Reshaping an antibody Fv against a Liebevirus RNA binding protein

The target was an RNA binding protein from Liebevirus, or possibly one domain of it: MTPAEALADAATTGSTATVIWSPDAPFPVAPRTGTIESLPGVPGGYLVRDLTRGTTFAFDAYDIADVIFE

The starting binder was an antibody Fv: VH: EVQLVESGGDLVKPGGSLKLSCAASGFTFSLFDMSWVRQTPDKRLEWVATILEDPSYTYYPDTVKGRFTISRDNAKNTLYLQMSSLKSEDTAMYYCTRVDGKVPGSMGNFDYWGQGTSVTVSS VL: NIMMTQSPSSLAVSAGEKVTMNCKSSQSVLHSKLKINVLAWYQQKPGQSPKLLIYWASTRHSGVPDRFTGSGSGTDFTLTISSVQTEDLAVYYCHQGLGYDDATFGGGTKLEIK

Co-folded model of the target and the binder:
């Protein structure tokens, strides 16, 4: 399953996942764990809501190396 | 609950140096980008410095670049601002802030603020 | 640097009235790929530090009452308070954080309650 397919699946099911950024991403981002939502009207755009710290991070599926389901 | 407590503000002369501290609690400090924001006597807000979760990444506006250094000690849950070559325009209330609402390539937003520590630079 | 201009500089209203205040940026604050405006609103009550109200132009921060609504896109943004309460006496600041090294605030709008 590609990262893009995993993100789309997680956004549809409301599953908790860990999002791991590509080392080639243009910015340094540590992994985030939470629920995944798609950004309305933005193909390939998502956000992760970190359930333990209550934070939100928006991202493009293209920048994601891996998605690990909990 | 999230708490940020600044200390180290003082009255200093122009050209002087000062180191501010911010004690963080109520969240996992090492997982957050952190910033300093100051409020000048005319009530304007100015961003001063940001340090990422990866502390090798730091950012400053031109007004303080080369004079101020932001750093963090994750073992002590403490954020620092080392200020040198202080000028009268650096007179302000200095706030420790936590960053969230991240978008790639962006600074994000300051979701929690401390109570501030006052710095006065005067002859 | 992206300059932020707020208007009006101050206003006074009676409790229960609707308030609208504006924030204009000199350049777009829209993240072009993700279509997110990196624009926030802060409330600073007398004697207190600022508190986040709204981020991404229209998303309420946790615990912010429904009467606060952010709107706008690109360069023109609005904070609306649908029915002002006496505890809403504050200065309101807008802020953009689109780049890593350019975060700027508006000059503030002071809200007074008659």
């Amino acid at each position: 399953m590609t990262p893009a397919e995993a993100l789309a699946d997680a956004a549809t099911t409301g599953s908790t996942a860990t999002v791991i950024w590509s080392p080639d991403a243009p910015f340094p981002v540590a992994p985030r764990t939470g629920t995944i939502e798609s950004l309305p009207g933005v193909p390939g755009g998502y956000l992760v809501r970190d359930l333990t710290r209550g934070t939100t991070f928006a991202f493009d599926a293209y920048d994601i190396a891996d998605v690990i389901f909990e | 609950e999230v708490q940020l407590v600044e200390s180290g503000g003082d009255l200093v002369k122009p050209g002087g140096s000062l180191k501010l501290s911010c004690a963080a609690s109520g969240f996992t400090f090492s997982l957050f980008d952190m910033s300093w924001v100051r409020q000048t006597p005319d009530k304007r807000l100015e961003w001063v410095a940001t340090i990422l979760e990866d502390p090798s990444y730091t950012y400053y506006p031109d007004t303080v670049k080369g004079r101020f250094t932001i750093s963090r000690d994750n073992a002590k849950n403490t954020l620092y601002l080392q200020m040198s070559s202080l000028k009268s325009e650096d007179t302000a209330m200095y706030y420790c802030t936590r960053v969230d609402g991240k978008v790639p390539g962006s600074m994000g937003n300051f979701d929690y603020w401390g109570q501030g520590t006052s710095v006065t630079v005067s002859s | 640097n992206i300059m932020m201009t707020q208007s009006p500089s101050s206003l006074a209203v009676s409790a229960g009235e609707k308030v609208t205040m504006n924030c204009k940026s000199s350049q777009s604050v829209l993240h072009s790929k993700l279509k997110i405006n990196v624009l926030a609103w802060y409330q600073q009550k007398p004697g207190q530090s600022p508190k986040l109200l709204i981020y991404w132009a229209s998303t309420r921060h946790s615990g912010v009452p429904d009467r606060f609504t952010g709107s706008g896109s690109g360069t023109d943004f609005t904070l609306t308070i649908s029915s002002v309460q006496t505890e809403d006496l504050a200065v309101y600041y807008c802020h953009q954080g689109l780049g890593y090294d350019d975060a700027t605030f508006g000059g503030g709008t002071k809200l007074e309650i008659k």

Numbering ran sequentially along each chain, not by an antibody scheme. Binder residues are labelled heavy or light, and all others belong to the target. Every structure and every verdict on binding came from computation, not measurement.

The site centred on the target strand from Thr55 to Asp60, where heavy CDR-H3 made backbone hydrogen bonds. Light CDR-L1 covered the hydrophobic Leu39 and Val42 and formed a salt bridge with Asp60. Heavy CDR-H1 and CDR-H2 met Arg53 and Arg32, while light Tyr100 and heavy Tyr57 rested against the loop residues Phe27 and Pro28. Each mutant was built from, and compared with, the best design so far, called the incumbent.

1. As for heavy p.Lys102Tyr with light p.Tyr100Leu, the mutant was predicted to bind about as well as before. Heavy Tyr102 kept the backbone hydrogen bond to Ala58 but lost the one to Thr56, and light Leu100 still lay against Phe27. Gains elsewhere, including a salt bridge from heavy Glu53 to Arg53, may have offset the loss. The starting design stayed.

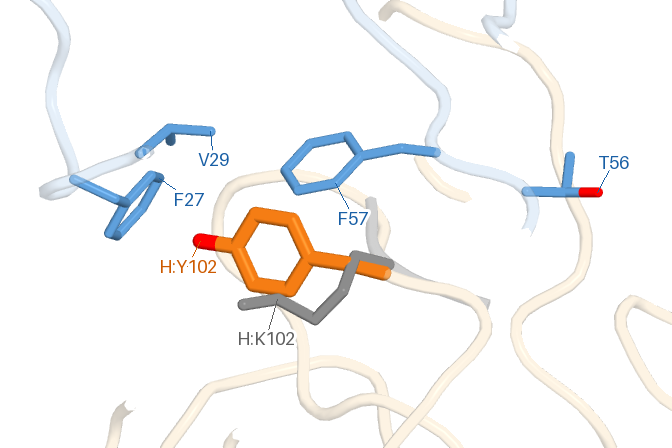
Heavy p.Lys102Tyr is shown with the old side chain gray, the new one orange, and target Phe27, Val29, Thr56 and Phe57 blue. Throughout, dashed lines are the polar contacts of just the one model drawn; the text goes by what most predictions agree on, which may be fewer bonds.

2. With heavy p.Pro104Gly installed, the mutant was modelled as a superior binder and became the incumbent. The proline had only grazed Phe27, Ala58 and Phe59. Glycine formed a backbone hydrogen bond with Ala58, and heavy Val103 settled against the same residue. Proline lacks an amide hydrogen and restricts the backbone, so removing it probably helped the loop pair with the target strand.

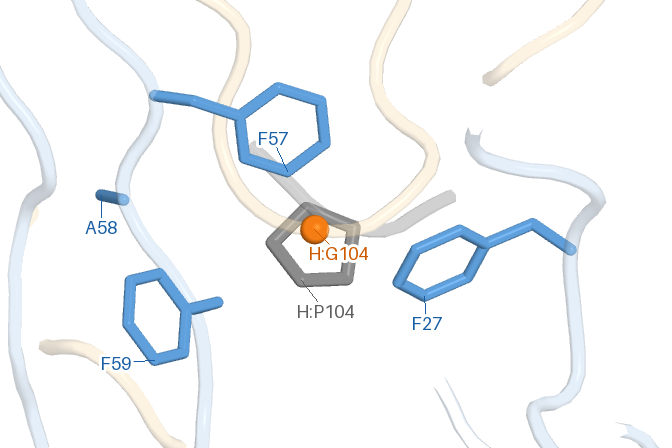
Heavy p.Pro104Gly is shown beside target Phe27, Phe57, Ala58 and Phe59.

3. For heavy p.Leu52Asn with light p.Ile36Pro, the computed call was far worse. Heavy Asn52 scarcely reached Pro28, where leucine had packed, and light Pro36 gave up Leu39. Heavy Phe32 also left Thr55, and light Leu34 left Ala58. Lost hydrophobic packing was the likely cost, though neither substitution was tested alone.

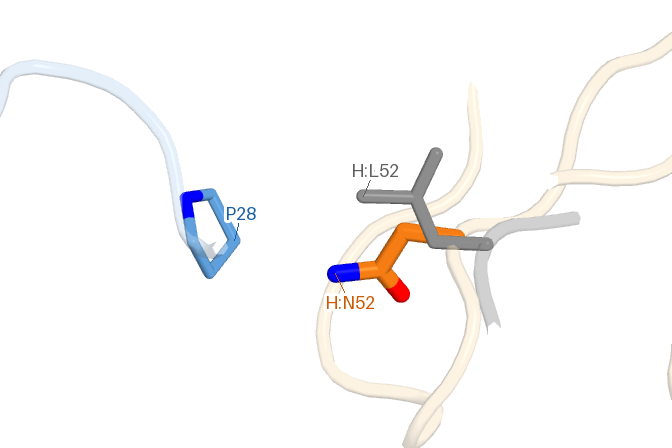
Heavy p.Leu52Asn is shown beside target Pro28.

4. Introduced together, heavy p.Gly104Arg and light p.Leu34His gave a predicted affinity that was severely compromised. Previously, the glycine had bonded to Ala58 and the leucine had nestled among Leu39, Ala58, Phe59 and Asp60. The mutant could not be placed reliably on the target, so no new contacts could explain the drop.

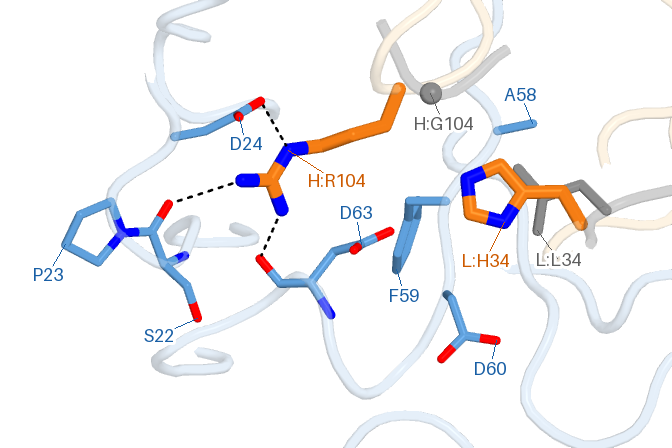
Heavy p.Gly104Arg and light p.Leu34His are shown with target Asp24, Ala58, Phe59, Asp60 and Asp63.

5. On this prediction, light p.Leu34Phe with light p.Trp56Tyr made binding weaker. Light Phe34 retained Leu39, Phe59 and Asp60, while light Tyr56 kept Leu47 and traded packing on Thr56 for a hydrogen bond. Both positions lost Ala58, suggesting that a close fit around this small residue mattered more than the added polar bond.

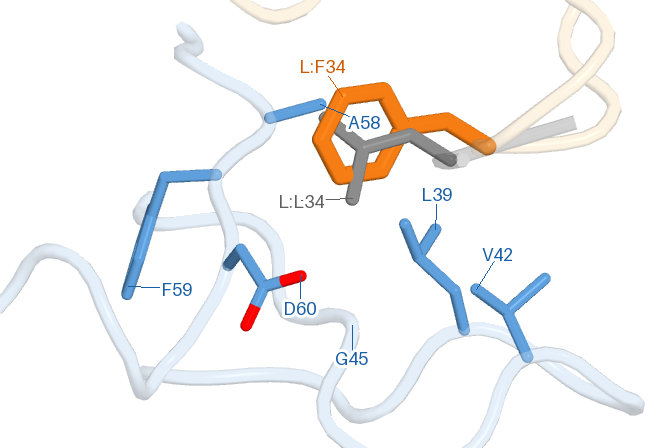
Light p.Leu34Phe is shown among target Leu39, Ala58, Phe59 and Asp60.

6. When heavy p.Leu31Val and light p.Leu34Phe were assessed, the modelled binder underperformed the incumbent. Heavy Val31 exchanged packing on Arg53 for contact with Ala30 and a backbone hydrogen bond to Arg32. Light Phe34 again missed Ala58. The repeat hinted that a flat ring fitted there less well than leucine, although it had a companion substitution both times.

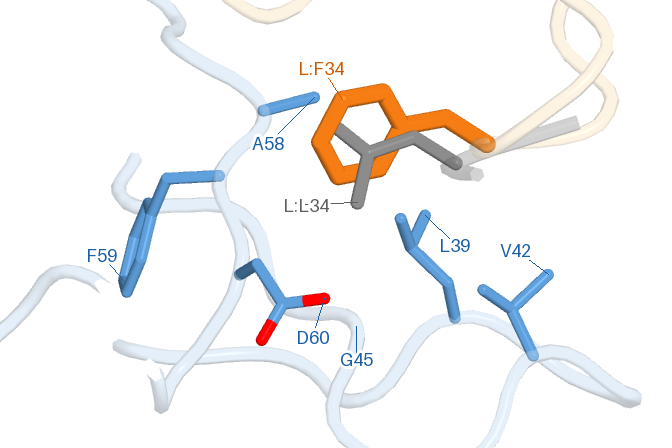
Light p.Leu34Phe is shown near target Leu39, Val42, Ala58 and Phe59.

7. As for heavy p.Tyr57Ile with light p.Leu34Val, predicted binding ended up worse. Heavy Ile57 still met Pro28, but the shorter light Val34 lost Leu39 and Asp60. The salt bridge from light Lys33 moved from Asp60 to Asp63, and light Trp56 slipped off Thr56. Valine apparently lacked the reach to span this patch.

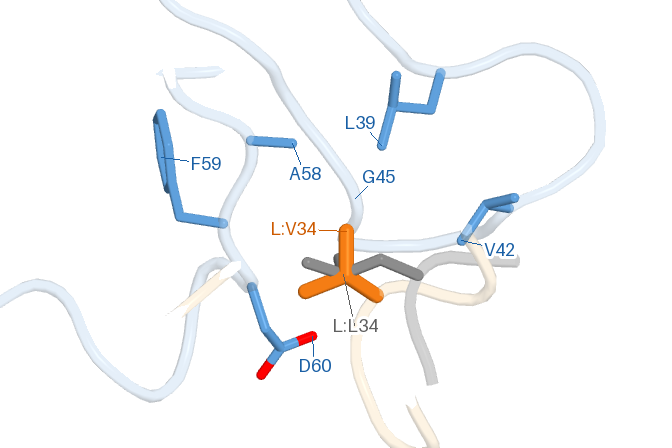
Light p.Leu34Val is shown among target Leu39, Ala58, Phe59 and Asp60.

8. With heavy p.Leu31Phe and heavy p.Gly104Tyr installed, the mutant was predicted to be a superior binder, and both were carried forward. Heavy Tyr104 preserved the backbone bond to Ala58 and spread across Trp21, Pro26, Phe27, Val29, Phe57, Phe59 and Asp63, also hydrogen bonding to the Phe27 backbone. Heavy Phe31 stayed against Arg53 and added a backbone hydrogen bond to it, while heavy Val103 left Ala58. Tyrosine seemed well suited to that aromatic patch, but the gain belonged to the pair.

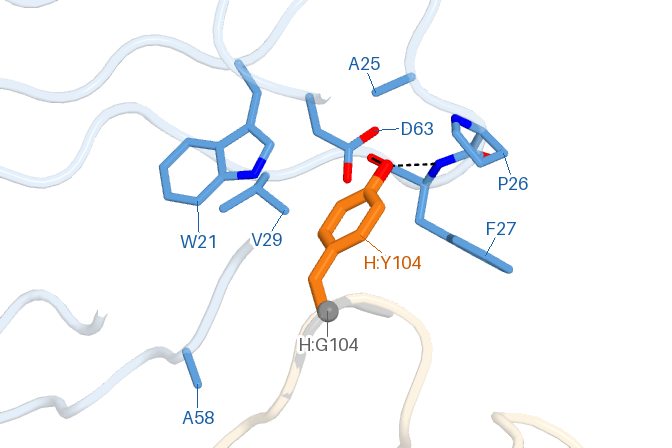
Heavy p.Gly104Tyr is shown with target Trp21, Pro26, Phe27, Val29, Ala58 and Asp63.

9. For heavy p.Tyr57Ile alone, the computed call was no real difference, and the incumbent stayed. Either side chain covered Pro28, so a ring appeared unnecessary. This pointed to light Val34 as the likelier liability in mutant 7.

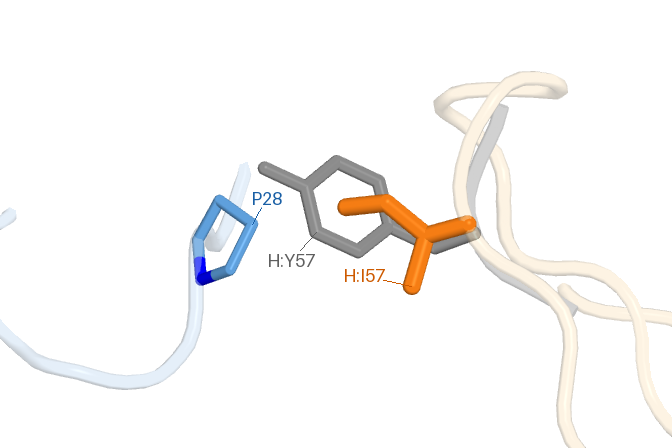
Heavy p.Tyr57Ile is shown beside target Pro28.

10. Introduced into the binder, heavy p.Lys102Thr and heavy p.Tyr104Ser left predicted affinity roughly conserved and were not kept. Heavy Thr102 reproduced lysine's backbone bonds and its packing on Phe57. Heavy Ser104 kept only Phe57 and the backbone bond to Ala58. The contacts did not explain why shedding so much packing cost so little.

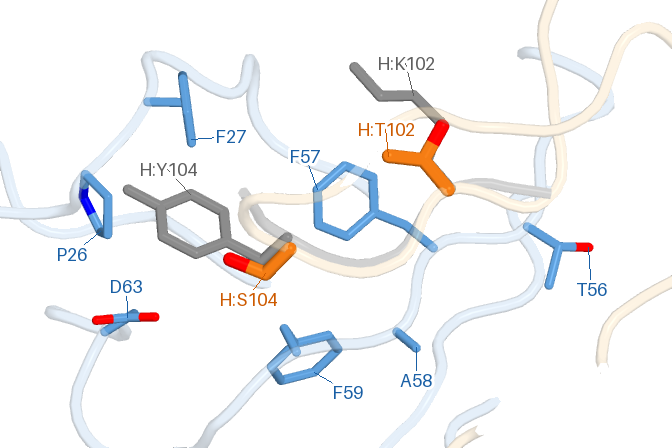
Heavy p.Tyr104Ser and heavy p.Lys102Thr are shown with target Phe27, Thr56, Phe57 and Ala58.

11. Heavy p.Glu53Tyr with heavy p.Val103Met was predicted to make binding weaker. Heavy Tyr53 replaced the salt bridges to Arg32 and Arg53 with packing from Pro28 to Ala30 and a hydrogen bond to the Ala30 backbone. Heavy Met103 reached Ala58 more fully than valine had, but heavy Tyr104 lost Phe27 and heavy Lys102 lost Phe57. Either the missing charge or the disturbed CDR-H3 could have been responsible.

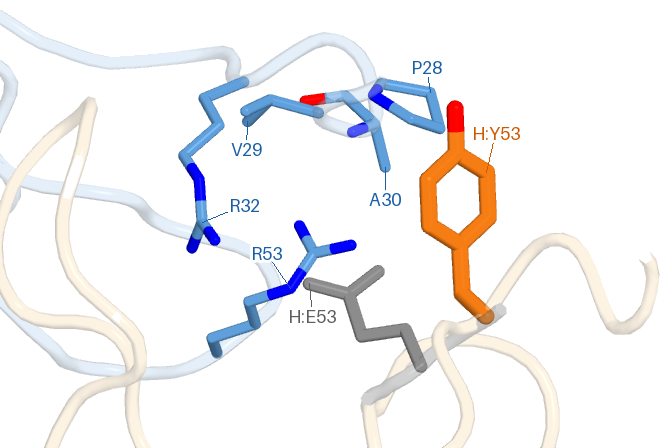
Heavy p.Glu53Tyr is shown with target Pro28, Val29, Ala30, Arg32 and Arg53.

12. When heavy p.Phe31Asp and heavy p.Lys102Pro were assessed, the modelled binder performed like the incumbent, which stayed. Heavy Asp31 added a salt bridge to the existing contacts with Arg53. Heavy Pro102 lost the Thr56 bond and Phe57 packing but still bonded to Ala58. Gain and loss may have cancelled.

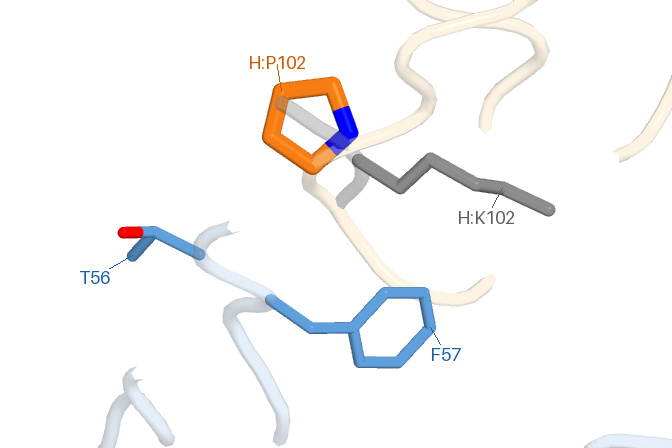
Heavy p.Lys102Pro is shown beside target Thr56 and Phe57.

13. As for heavy p.Phe31Leu with light p.Ala103Ser, predicted binding ended up better, making this mutant the incumbent. The restored heavy Leu31 held Arg53 just as phenylalanine had, and light position 103 had no stable target contact before or after. Heavy Val103 regained Ala58, perhaps indirectly, but contacts at the substituted positions did not explain the improvement.

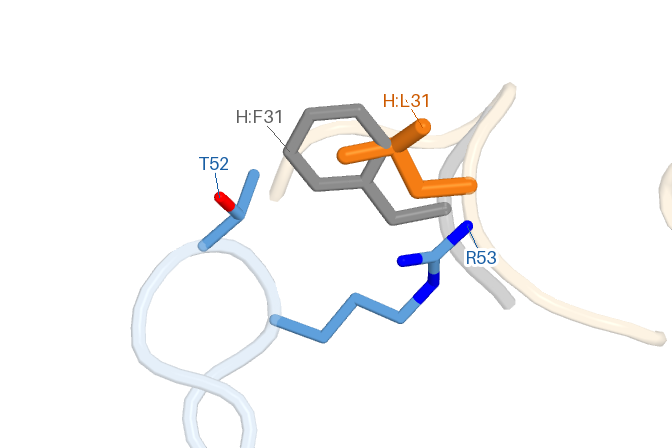
Heavy p.Phe31Leu is shown beside target Thr52 and Arg53.

14. With heavy p.Lys102Pro and heavy p.Tyr104Pro installed, the mutant was computed to be an inferior binder. Heavy Pro102 kept its Ala58 bond but lost Phe57. Heavy Pro104 touched only Phe57, forfeiting tyrosine's wider packing and its hydrogen bonds to Phe27 and Ala58. Since mutants carrying heavy Pro102 or heavy Ser104 had held level, the lost backbone bond at heavy 104 was a plausible cause.

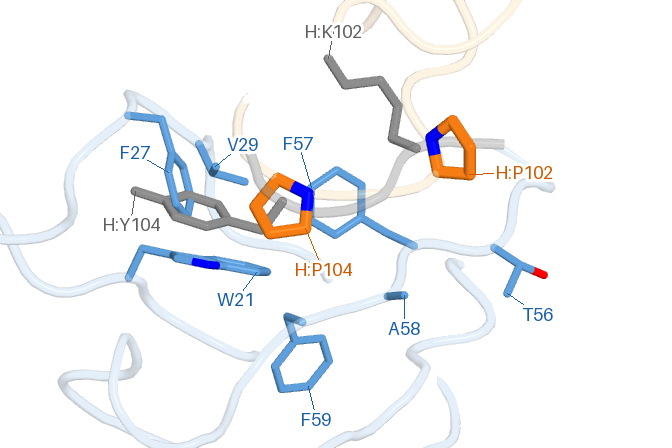
Heavy p.Tyr104Pro and heavy p.Lys102Pro are shown with target Trp21, Phe27, Phe57 and Ala58.

15. For heavy p.Leu31Lys with heavy p.Gly105Asn, the predicted call was far worse. Heavy Lys31 kept leucine's contacts but brought a positive charge next to Arg53. Heavy Asn105 pressed against Phe27, which glycine had only brushed, and heavy Val103 left Ala58. Charge repulsion was one possible cause, and losing a flexible glycine was another.

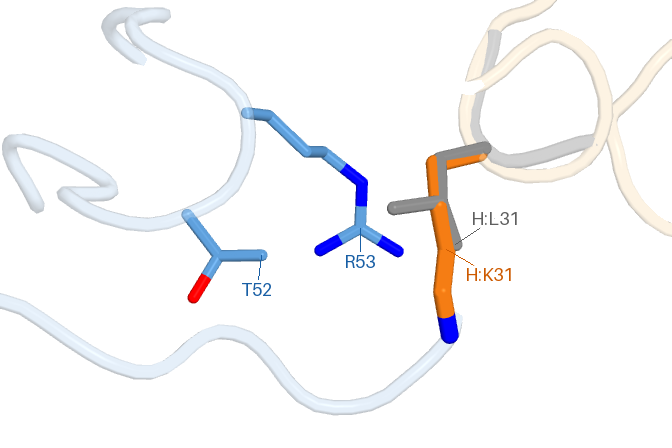
Heavy p.Leu31Lys is shown beside target Thr52 and Arg53.

16. Introduced together, heavy p.Glu53Asp and heavy p.Gly101Gln gave a computed affinity that was about conserved, so the incumbent stayed. The shorter heavy Asp53 lost the salt bridges to Arg32 and Arg53, and light Lys33 lost its bridge to Asp60. Heavy Gln101 packed against Phe57, whereas glycine had merely skimmed Thr56, and heavy Lys102 exchanged Phe57 for a hydrogen bond to Thr56. Either these gains compensated or the bridges contributed little.

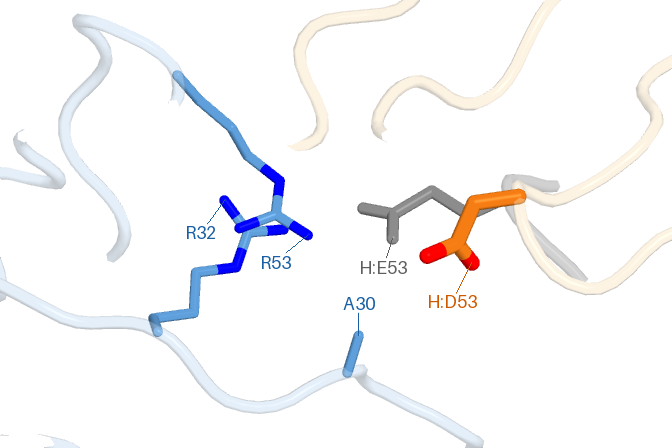
Heavy p.Glu53Asp is shown with target Ala30, Arg32 and Arg53.

The best design overall was mutant 13: VH: EVQLVESGGDLVKPGGSLKLSCAASGFTFSLFDMSWVRQTPDKRLEWVATILEDPSYTYYPDTVKGRFTISRDNAKNTLYLQMSSLKSEDTAMYYCTRVDGKVYGSMGNFDYWGQGTSVTVSS VL: NIMMTQSPSSLAVSAGEKVTMNCKSSQSVLHSKLKINVLAWYQQKPGQSPKLLIYWASTRHSGVPDRFTGSGSGTDFTLTISSVQTEDLAVYYCHQGLGYDDSTFGGGTKLEIK

It differed from the start only by heavy p.Pro104Tyr and light p.Ala103Ser, yet it was predicted to bind far better, with a confidently modelled interface.

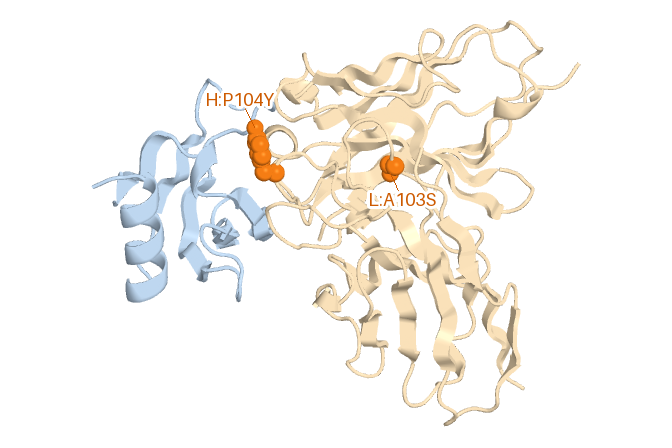
The whole final complex is shown with the target pale blue, the binder pale orange, and side chains that differ from the start as orange spheres.

The predictions favored a binder whose heavy 102 and heavy 104 paired backbone to backbone with target Ala58. Heavy 102 tolerated varied side chains, but proline at heavy 104 was disfavored. Tyrosine there also covered the aromatic patch around Trp21, Phe27, Phe57 and Phe59, although serine held level in one paired mutant.

Around that core, they favored hydrophobic residues that fitted closely: light Leu34 and light Trp56 around Ala58, light Ile36 on Leu39, and heavy Leu52 on Pro28, alongside tyrosine or isoleucine at heavy 57. Near the target arginines, they favored an acid at heavy 53 and a hydrophobic or acidic residue at heavy 31. On the evidence of paired substitutions, the changes to avoid were replacing light Leu34, stripping away hydrophobic packing, and placing a positive charge beside target Arg53.